# Editing an antibody Fv against a Balneolaceae STAS domain

The site on this STAS domain-containing protein from Balneolaceae mixes exposed hydrophobic side chains with many acidic ones. A binder has to cover the nonpolar patches without stripping water from carboxylates and leaving them unpaired.

Target sequence: MNIIDTHKEGQVLSVTIHSHFNLRTKNKIESRLTPGINKLTINLINCNFIDSEGVIFLHEWLKSGNDLLLKKPPPIFFEILEILELDDLWDLENIIIN

Starting Fv, heavy and light chains: VH: EVQLVQSGAEVKKPGESLKISCQAFGYDLTKLTVEWIRQMPGQGLEWIGLIEPRVFETNYNENFKGQATLSADKSSSTAYLQWSSLKASDTAMYFCARLPLYFTKKTRKAYWGQGTMVTVSS VL: DVVMTQTPLSLPVTPGEPASISCTSGQSFLTSYALKFLHWYLQKPGQSPKLLIYKLSKRASGVPDRFSGSGSGTDFTLKISRVEAEDVGVYFCSQGLDFPLTFGQGTKLEIK

Here is the predicted structure of the unmutated complex.
């Protein structure tokens, strides 16, 4: 089983993470980002853990002017956002989906 | 300021169907989760399900699968609850709501429609 | 489903006196960050529910400081230090940690 599954359509990369969202996972996502992709949709339903490397990657993605959707982030994601003082900076209503 | 406005009260007979509308003002409905909750007379709150228009997904309470159908119309910023084959026990106040997954200092509010009373009687 | 159980279901209170409502979950909130998904709503007579307390203990906008929330594990408490006539209504605890979203049965607070 791969640690991620990806699907590319137009300018959107859709990712399902089957393990932890850490540096290794981030590197695999980056390897699938081709020129022209400006939206990332990440399904975290099978992901029970994300660390600061995962959150920092997503933050840098947003800082570059790209779009992000996160489905079913684990509770620890929100704790890391608060620690990094990103919880009020990110437009969570537009980023998080259930 | 977000406002959710629901369609008016309905009186139905057993076996009839129901369609309640929930129109969003002050916010683009296509960018938020819309949840549906019912409250039987004198009783508590039951979560029916949600619709996520951004990815066209729904999530239903198992107790209401096969009865409730959630949909949204992007062009009119309106979400719908449909209920098939009503029973007298479906008499309730039905609410649409926007309940943030995670509250922050900036999003310290949950928004509820005014409710739609549905009475099912012979 | 995570069952939320409230006690008492009916709470008559003399104005000016304290009130306390208990909420017990069927599933333990194992971590401090899971507790941030425990909320309380107030439904005043003839109105829709409104957020009262979010993230276990934080007051929603416009909620007076006589309201406080606390708890851990499976046991949670809403307290009103001095009940006022405007506090009449039904109080619901809720959990947003796992679907389906679930609510306590409600506690009807009345002035006696």
């Amino acid at each position: 089983m791969n640690i991620i599954d990806t699907h590319k359509e137009g300018q959107v990369l859709s990712v399902t993470i089957h393990s932890h969202f850490n540096l290794r996972t981030k590197n695999k996502i980056e390897s699938r980002l081709t020129p022209g992709i400006n939206k990332l949709t990440i399904n975290l339903i099978n992901c029970n853990f994300i660390d600061s490397e995962g959150v920092i990657f997503l933050h840098e993605w947003l800082k570059s002017g790209n779009d992000l959707l996160l489905k079913k982030p684990p509770p620890i994601f929100f704790e890391i956002l608060e620690i990094l003082e990103l919880d009020d900076l990110w437009d969570l209503e537009n980023i998080i989906i259930n | 300021e977000v406002q959710l406005v629901q369609s008016g009260a309905e009186v139905k007979k057993p076996g009839e169907s129901l369609k309640i509308s929930c129109q969003a003002f002050g916010y683009d409905l296509t960018k938020l989760t819309v949840e549906w909750i019912r409250q039987m007379p004198g009783q508590g709150l039951e979560w029916i399900g949600l619709i996520e228009p951004r990815v066209f997904e729904t999530n239903y309470n198992e107790n209401f699968k096969g009865q409730a159908t959630l949909s949204a119309d992007k062009s009119s910023s309106t979400a719908y609850l449909q209920w098939s084959s009503l029973k007298a026990s479906d008499t309730a106040m039905y609410f649409c709501a926007r309940l943030p997954l995670y509250f922050t200092k900036k999003t310290r509010k949950a928004y509820w429609g005014q409710g739609t009373m549905v009475t099912v009687s012979s | 489903d995570v069952v939320m159980t409230q006690t008492p279901l009916s709470l008559p209170v003399t104005p000016g006196e304290p009130a306390s409502i208990s909420c017990t979950s069927g599933q333990s909130f194992l971590t401090s960050y899971a507790l941030k998904f425990l909320h309380w709503y107030l439904q005043k007579p003839g109105q829709s529910p409104k957020l009262l307390i979010y993230k276990l203990s934080k007051r929603a906008s416009g909620v007076p400081d006589r309201f406080s929330g606390s708890g851990s594990g499976t046991d949670f408490t809403l307290k009103i230090s001095r009940v006022e006539a405007e506090d009449v209504g039904v109080y619901f605890c809720s959990q947003g940690l796992d679907f389906p979203l679930t609510f306590g049965q409600g506690t009807k607070l009345e002035i006696k």

Every structure and binding outcome described here is computed, and none is measured. Residues are numbered sequentially along each chain, not by an antibody scheme. Each mutant is built from and compared with the incumbent, the best design so far.

## Heavy-chain Lys106→Glu + light-chain Tyr33→Arg + Phe99→Gly

Heavy-chain Lys106 in CDR-H3 lies against target Asp88 and hydrogen-bonds to its backbone. Light-chain Tyr33 in CDR-L1 covers target Pro75, Ile76 and Glu79, while light-chain Phe99 in CDR-L3 meets target Asn98.

Together the edits are predicted to diminish binding sharply, and the Fv can no longer be placed reliably. A carboxylate beside target Asp88 and the loss of aromatic surface are both plausible causes.

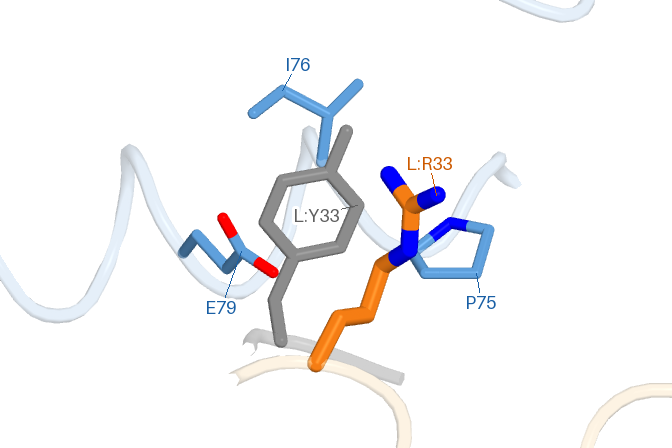
Light-chain Tyr33→Arg, with the old side chain in gray, the new one in orange, and target Pro75, Ile76 and Glu79 in blue. The close-ups each come from a single predicted structure, whose polar contacts are dashed; some don't hold up in repeat predictions, and the text doesn't count them.

## Heavy-chain Glu57→Lys + Leu101→Asp + Tyr102→Leu

Heavy-chain Glu57 in CDR-H2 forms a salt bridge with target Lys71. In CDR-H3, Leu101 contacts target Pro73, Phe78 and Ile96, and Tyr102 rests against target Phe78 and Glu82, hydrogen-bonding to the latter.

Predicted binding is greatly diminished, with no dependable model of the complex. Reversing a paired charge, putting an acid on a nonpolar patch and removing a ring could each contribute.

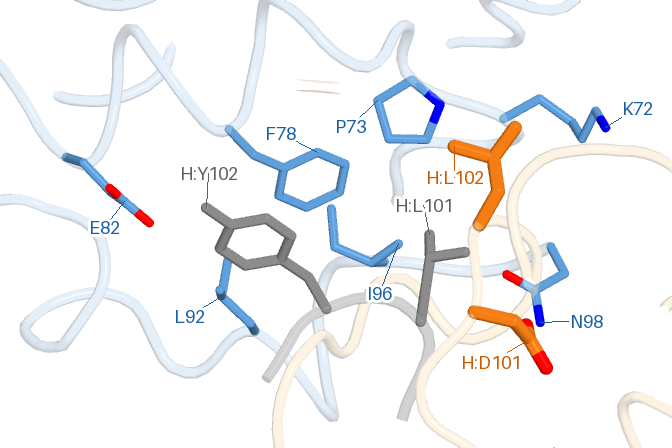
Heavy-chain Leu101→Asp + Tyr102→Leu laid onto the incumbent's pose, near target residues including Pro73, Phe78, Glu82 and Ile96.

## Heavy-chain Lys105→Tyr

Heavy-chain Lys105 in CDR-H3 only grazes target Asp88. Tyrosine here is predicted to diminish binding severely and leaves the binding mode uncertain. So faint a contact explains little, although the lysine may attract the acidic surface from a distance.

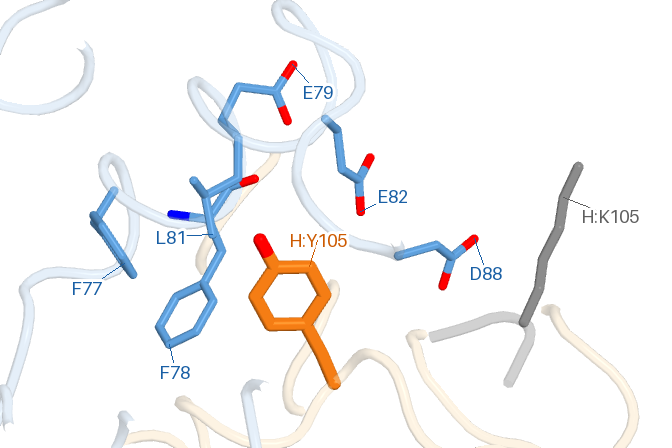
Heavy-chain Lys105→Tyr laid onto the incumbent's pose, near target residues including Phe78, Glu79, Glu82 and Asp88.

## Light-chain Thr31→Lys

Light-chain Thr31 in CDR-L1 has no persistent contact with the target. The edit is predicted to boost binding, and this mutant becomes the incumbent.

The lysine finds no stable partner either. Elsewhere, heavy-chain Thr33 and Glu52 gain hydrogen bonds to target Asn98, while heavy-chain Leu101 leaves target Ile96 and light-chain Phe37 leaves target Phe78. Long-range attraction to the acidic site may account for the gain.

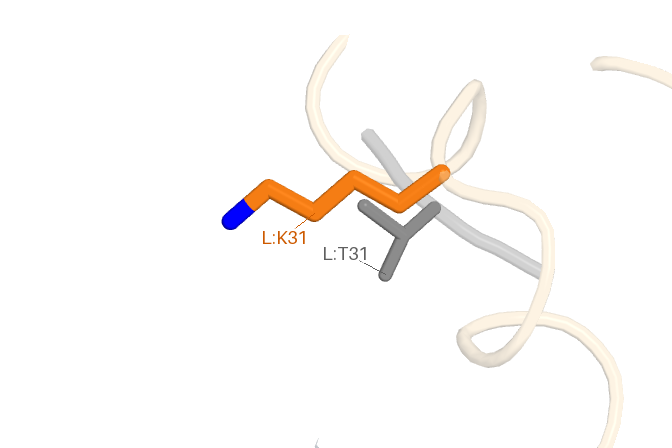
Light-chain Thr31→Lys, with no target residue close enough to draw.

## Heavy-chain Leu32→His

Heavy-chain Leu32 in CDR-H1 does not consistently reach the target. Histidine boosts predicted binding and is carried forward alongside light-chain Lys31.

The imidazole settles against target Glu93, and light-chain Phe37 regains target Phe78. Losses include the hydrogen bond from heavy-chain Tyr27 to target Glu93. A polar ring is probably a better neighbor than leucine for that carboxylate.

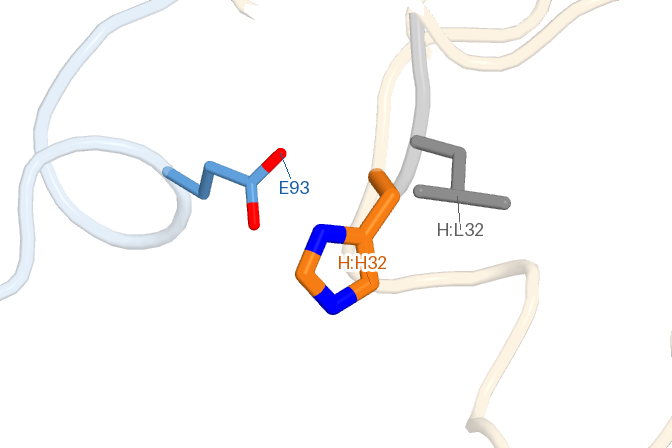
Heavy-chain Leu32→His beside target Glu93.

## Heavy-chain Pro100→Asn

Heavy-chain Pro100 in CDR-H3 brushes target Glu93. Replacing it is predicted to diminish binding steeply.

The asparagine does hydrogen-bond to target Glu93, but heavy-chain Glu52 loses its hydrogen bonds to target Asn98, and heavy-chain Leu101 parts from target Phe78. Proline may hold the loop in a shape worth more than the added bond.

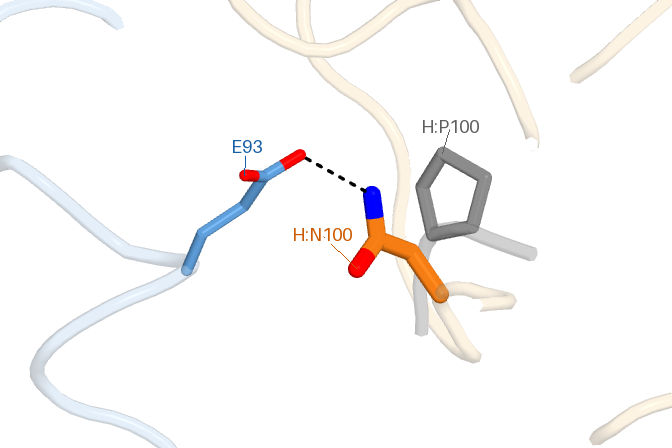
Heavy-chain Pro100→Asn beside target Glu93.

## Heavy-chain Lys105→Pro

In the incumbent, heavy-chain Lys105 now lies against target Asp88 and hydrogen-bonds to it through the lysine's backbone. With proline, modelled binding is greatly diminished and no reliable complex emerges.

Proline lacks a backbone NH and restricts the loop. Tyrosine keeps that NH and also fares badly, so the lost charge is a likelier shared cause.

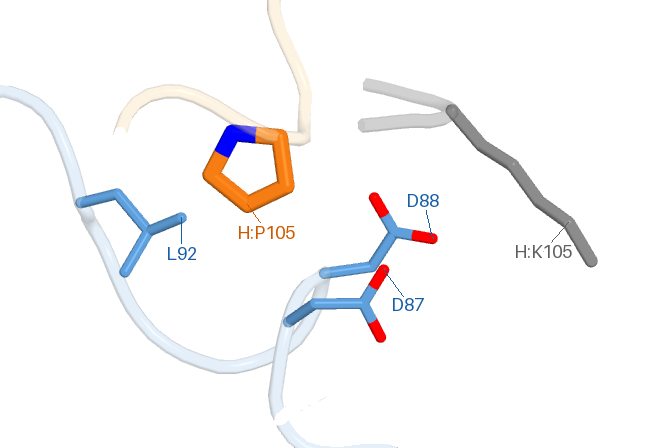
Heavy-chain Lys105→Pro laid onto the incumbent's pose, with target Asp87, Asp88 and Leu92.

## Heavy-chain Tyr102→Ile

Heavy-chain Tyr102 still contacts target Phe78 and hydrogen-bonds to target Glu82. This edit alone is predicted to diminish binding drastically, leaving the Fv's position unresolved. Hydrophobicity appears insufficient, since isoleucine, like leucine earlier, offers neither a flat ring nor a hydroxyl.

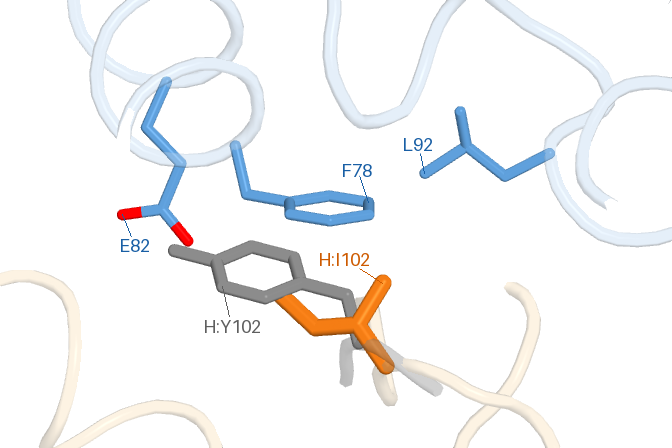
Heavy-chain Tyr102→Ile with target Phe78, Glu82 and Leu92.

## Heavy-chain Leu50→Ile + Arg98→Tyr + light-chain Tyr33→Lys

Heavy-chain Leu50 in CDR-H2 touches target Asn98, and heavy-chain Arg98 in CDR-H3 forms a salt bridge with target Glu93. Light-chain Tyr33 covers target Pro75, Ile76 and Glu79.

The combination is predicted to diminish binding. The new lysine keeps the same neighbors, but the isoleucine loses steady contact, and the new tyrosine meets target Glu93 without balancing its charge. Heavy-chain Glu52 also loses its hydrogen bonds to target Asn98. These polar losses may be responsible, though no edit is isolated.

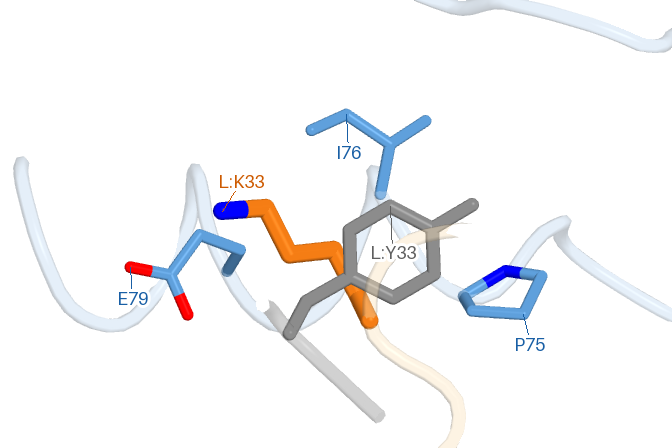
Light-chain Tyr33→Lys with target Pro75, Ile76 and Glu79.

## Heavy-chain Glu57→Gln

This edit removes the charge of heavy-chain Glu57, the partner of target Lys71, while preserving its size. Predicted binding diminishes.

A hydrogen bond to the same lysine replaces the salt bridge, with no other contact changes. The charge itself therefore seems useful, consistent with the earlier mutant that carries lysine here.

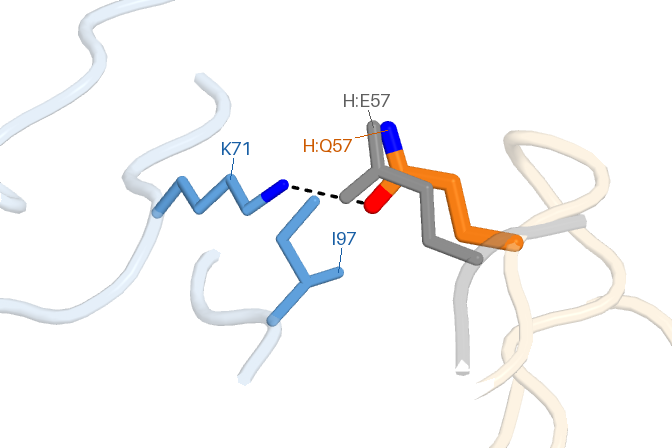
Heavy-chain Glu57→Gln with target Lys71 and Ile97.

## Heavy-chain Lys106→Asn

Heavy-chain Lys106 sits against target Asp88, with hydrogen bonds involving the backbone of each. Asparagine is predicted to diminish binding sharply, and the complex cannot be modelled with confidence. Like glutamate before it, asparagine is shorter than lysine and lacks its positive charge, and either difference could matter.

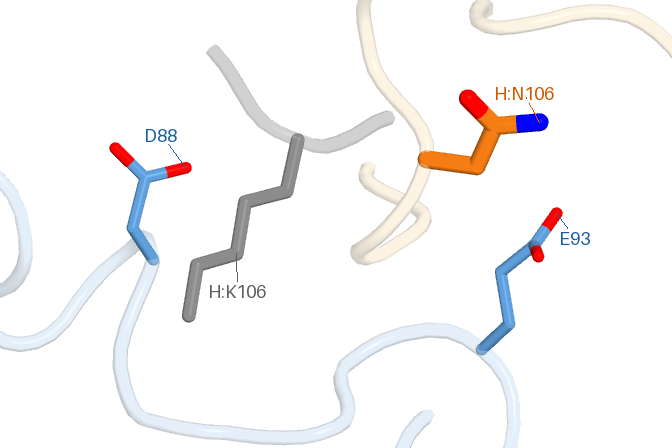
Heavy-chain Lys106→Asn laid onto the incumbent's pose, with target Asp88 and Glu93.

## Heavy-chain Tyr102→Asp

Aspartate replaces the heavy-chain ring that contacts target Phe78 and Glu82. Computed binding is severely diminished, again without a trustworthy placement. Repulsion from target Glu82 may contribute, but the loss of the phenol ring is common to every replacement tried here.

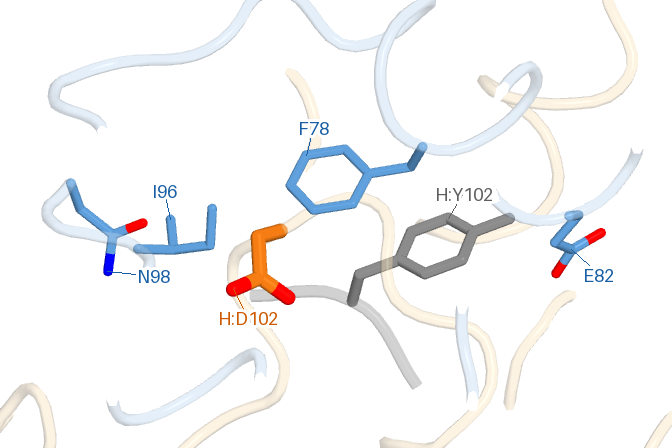
Heavy-chain Tyr102→Asp laid onto the incumbent's pose, with target Phe78, Glu82, Ile96 and Asn98.

## Heavy-chain Glu52→Tyr + light-chain Phe37→Arg + Leu101→Ile

Heavy-chain Glu52 in CDR-H2 lies against target Ile97 and hydrogen-bonds to the side chain and backbone of target Asn98. Light-chain Phe37 in CDR-L1 contacts target Pro75 and Phe78, while light-chain Leu101 in CDR-L3 has no lasting target contact.

This mutant is predicted to boost binding greatly and becomes the incumbent. The tyrosine retains target Ile97 and the backbone bond to target Asn98, the arginine only skims target Phe78, and the isoleucine remains out of steady contact.

The Fv also shifts on the target. Heavy-chain Arg54 gains a salt bridge with target Asp67, heavy-chain Tyr102 reaches target Leu92, and heavy-chain Leu101 gives up target Phe78 while its backbone bonds to target Glu93. Removing an acid and adding a base should suit this surface, but the benefit cannot be assigned to one edit.

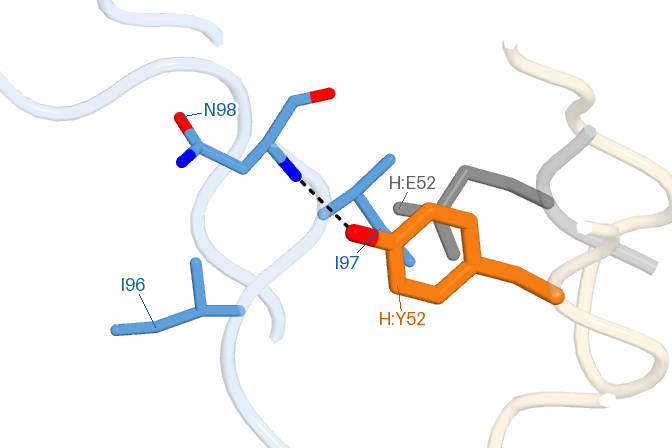
Heavy-chain Glu52→Tyr with target Ile96, Ile97 and Asn98.

## Heavy-chain Tyr52→Asp + Pro100→Phe + light-chain Ser32→Met

Heavy-chain Tyr52 engages target Ile97 and Asn98, and heavy-chain Pro100 lightly touches target Glu93. Light-chain Ser32 in CDR-L1 hydrogen-bonds to target Glu82.

The edits are predicted to diminish binding by a wide margin. The aspartate scarcely reaches target Ile97, the phenylalanine leans on target Glu93, and the methionine meets target Glu82 without a hydrogen bond. The salt bridge to target Asp67 disappears. Nonpolar groups beside carboxylates, the missing tyrosine and an altered loop shape are all possible causes.

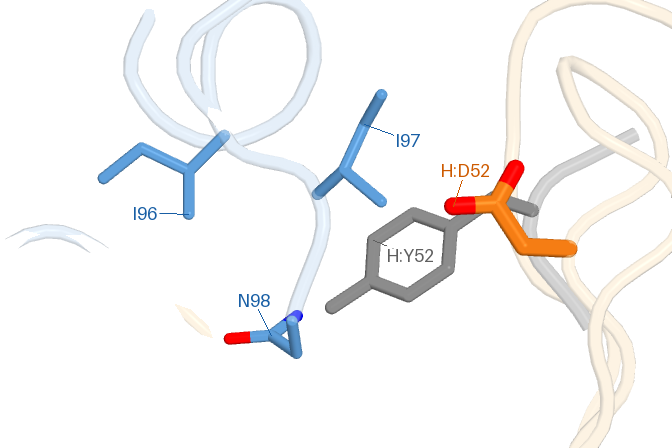
Heavy-chain Tyr52→Asp with target Ile96, Ile97 and Asn98.

## Light-chain Lys31→Arg

Light-chain Lys31 now lies along target Glu79 and forms a salt bridge with it. Arginine leaves predicted binding essentially unchanged, so the incumbent keeps lysine. The salt bridge persists, suggesting that either cation serves.

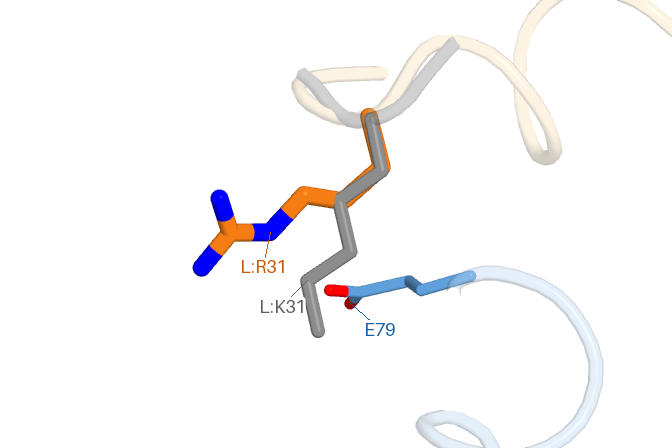
Light-chain Lys31→Arg beside target Glu79.

## Heavy-chain Lys31→Arg

Heavy-chain Lys31 in CDR-H1 makes only glancing contact with target Glu93 and Asn94. The edit is predicted to leave binding about level and is not retained.

The arginine forms a salt bridge with target Asp91 and rests against target Asn94. The cost of desolvating and ordering it may offset those contacts.

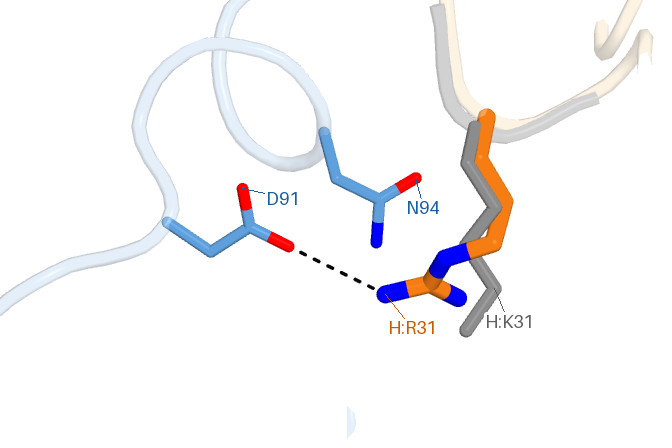
Heavy-chain Lys31→Arg with target Asp91 and Asn94.

## The resulting design

The best design carries heavy-chain Leu32→His + Glu52→Tyr + light-chain Thr31→Lys + Phe37→Arg + Leu101→Ile. Together these edits are predicted to boost binding greatly over the starting Fv, and the interface is modelled with confidence.

Final sequences: VH: EVQLVQSGAEVKKPGESLKISCQAFGYDLTKHTVEWIRQMPGQGLEWIGLIYPRVFETNYNENFKGQATLSADKSSSTAYLQWSSLKASDTAMYFCARLPLYFTKKTRKAYWGQGTMVTVSS VL: DVVMTQTPLSLPVTPGEPASISCTSGQSFLKSYALKRLHWYLQKPGQSPKLLIYKLSKRASGVPDRFSGSGSGTDFTLKISRVEAEDVGVYFCSQGLDFPITFGQGTKLEIK

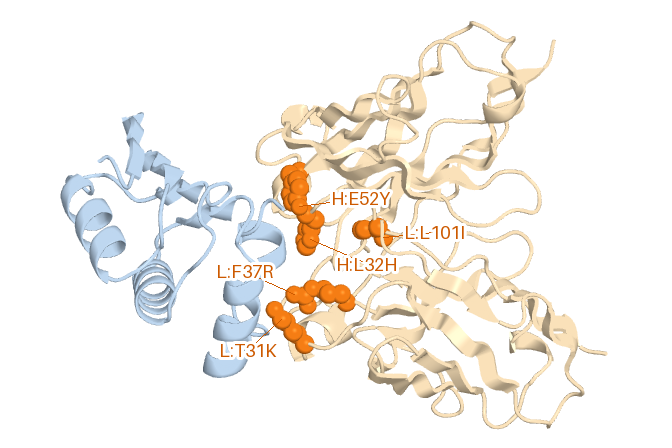
The whole final complex, with the target in pale blue, the binder in pale orange, and side chains that differ from the start as orange spheres.

## What this target wants from a binder

The predictions favor cations and hydrogen-bond donors facing the target's acids. Light-chain Lys31 pairs with target Glu79, where arginine does about as well, and light-chain Ser32 and Lys36 engage target Glu82. Light-chain Lys55 and heavy-chain Arg108 pair with target Asp88, and heavy-chain Arg54 with target Asp67. The exception is heavy-chain position 57, where an acid is favored opposite target Lys71.

CDR-H3 appears central, with its backbone bonding to target Asp88 and Glu93. The models favor keeping heavy-chain Pro100, Lys105 and Lys106, along with Tyr102, which ends up among target Phe78, Leu92, Glu93 and Ile96. Aromatic rings also appear suitable at heavy-chain 52 against target Ile97, light-chain 33 against target Pro75 and Phe78, and light-chain 99 against target Asn98, although that evidence comes from combined edits.

The predictions argue against putting acids into CDR-H3, replacing its proline, lysines or Tyr102, and exchanging salt bridges for neutral contacts. An added contact is not enough by itself, especially when it comes at the expense of contacts elsewhere.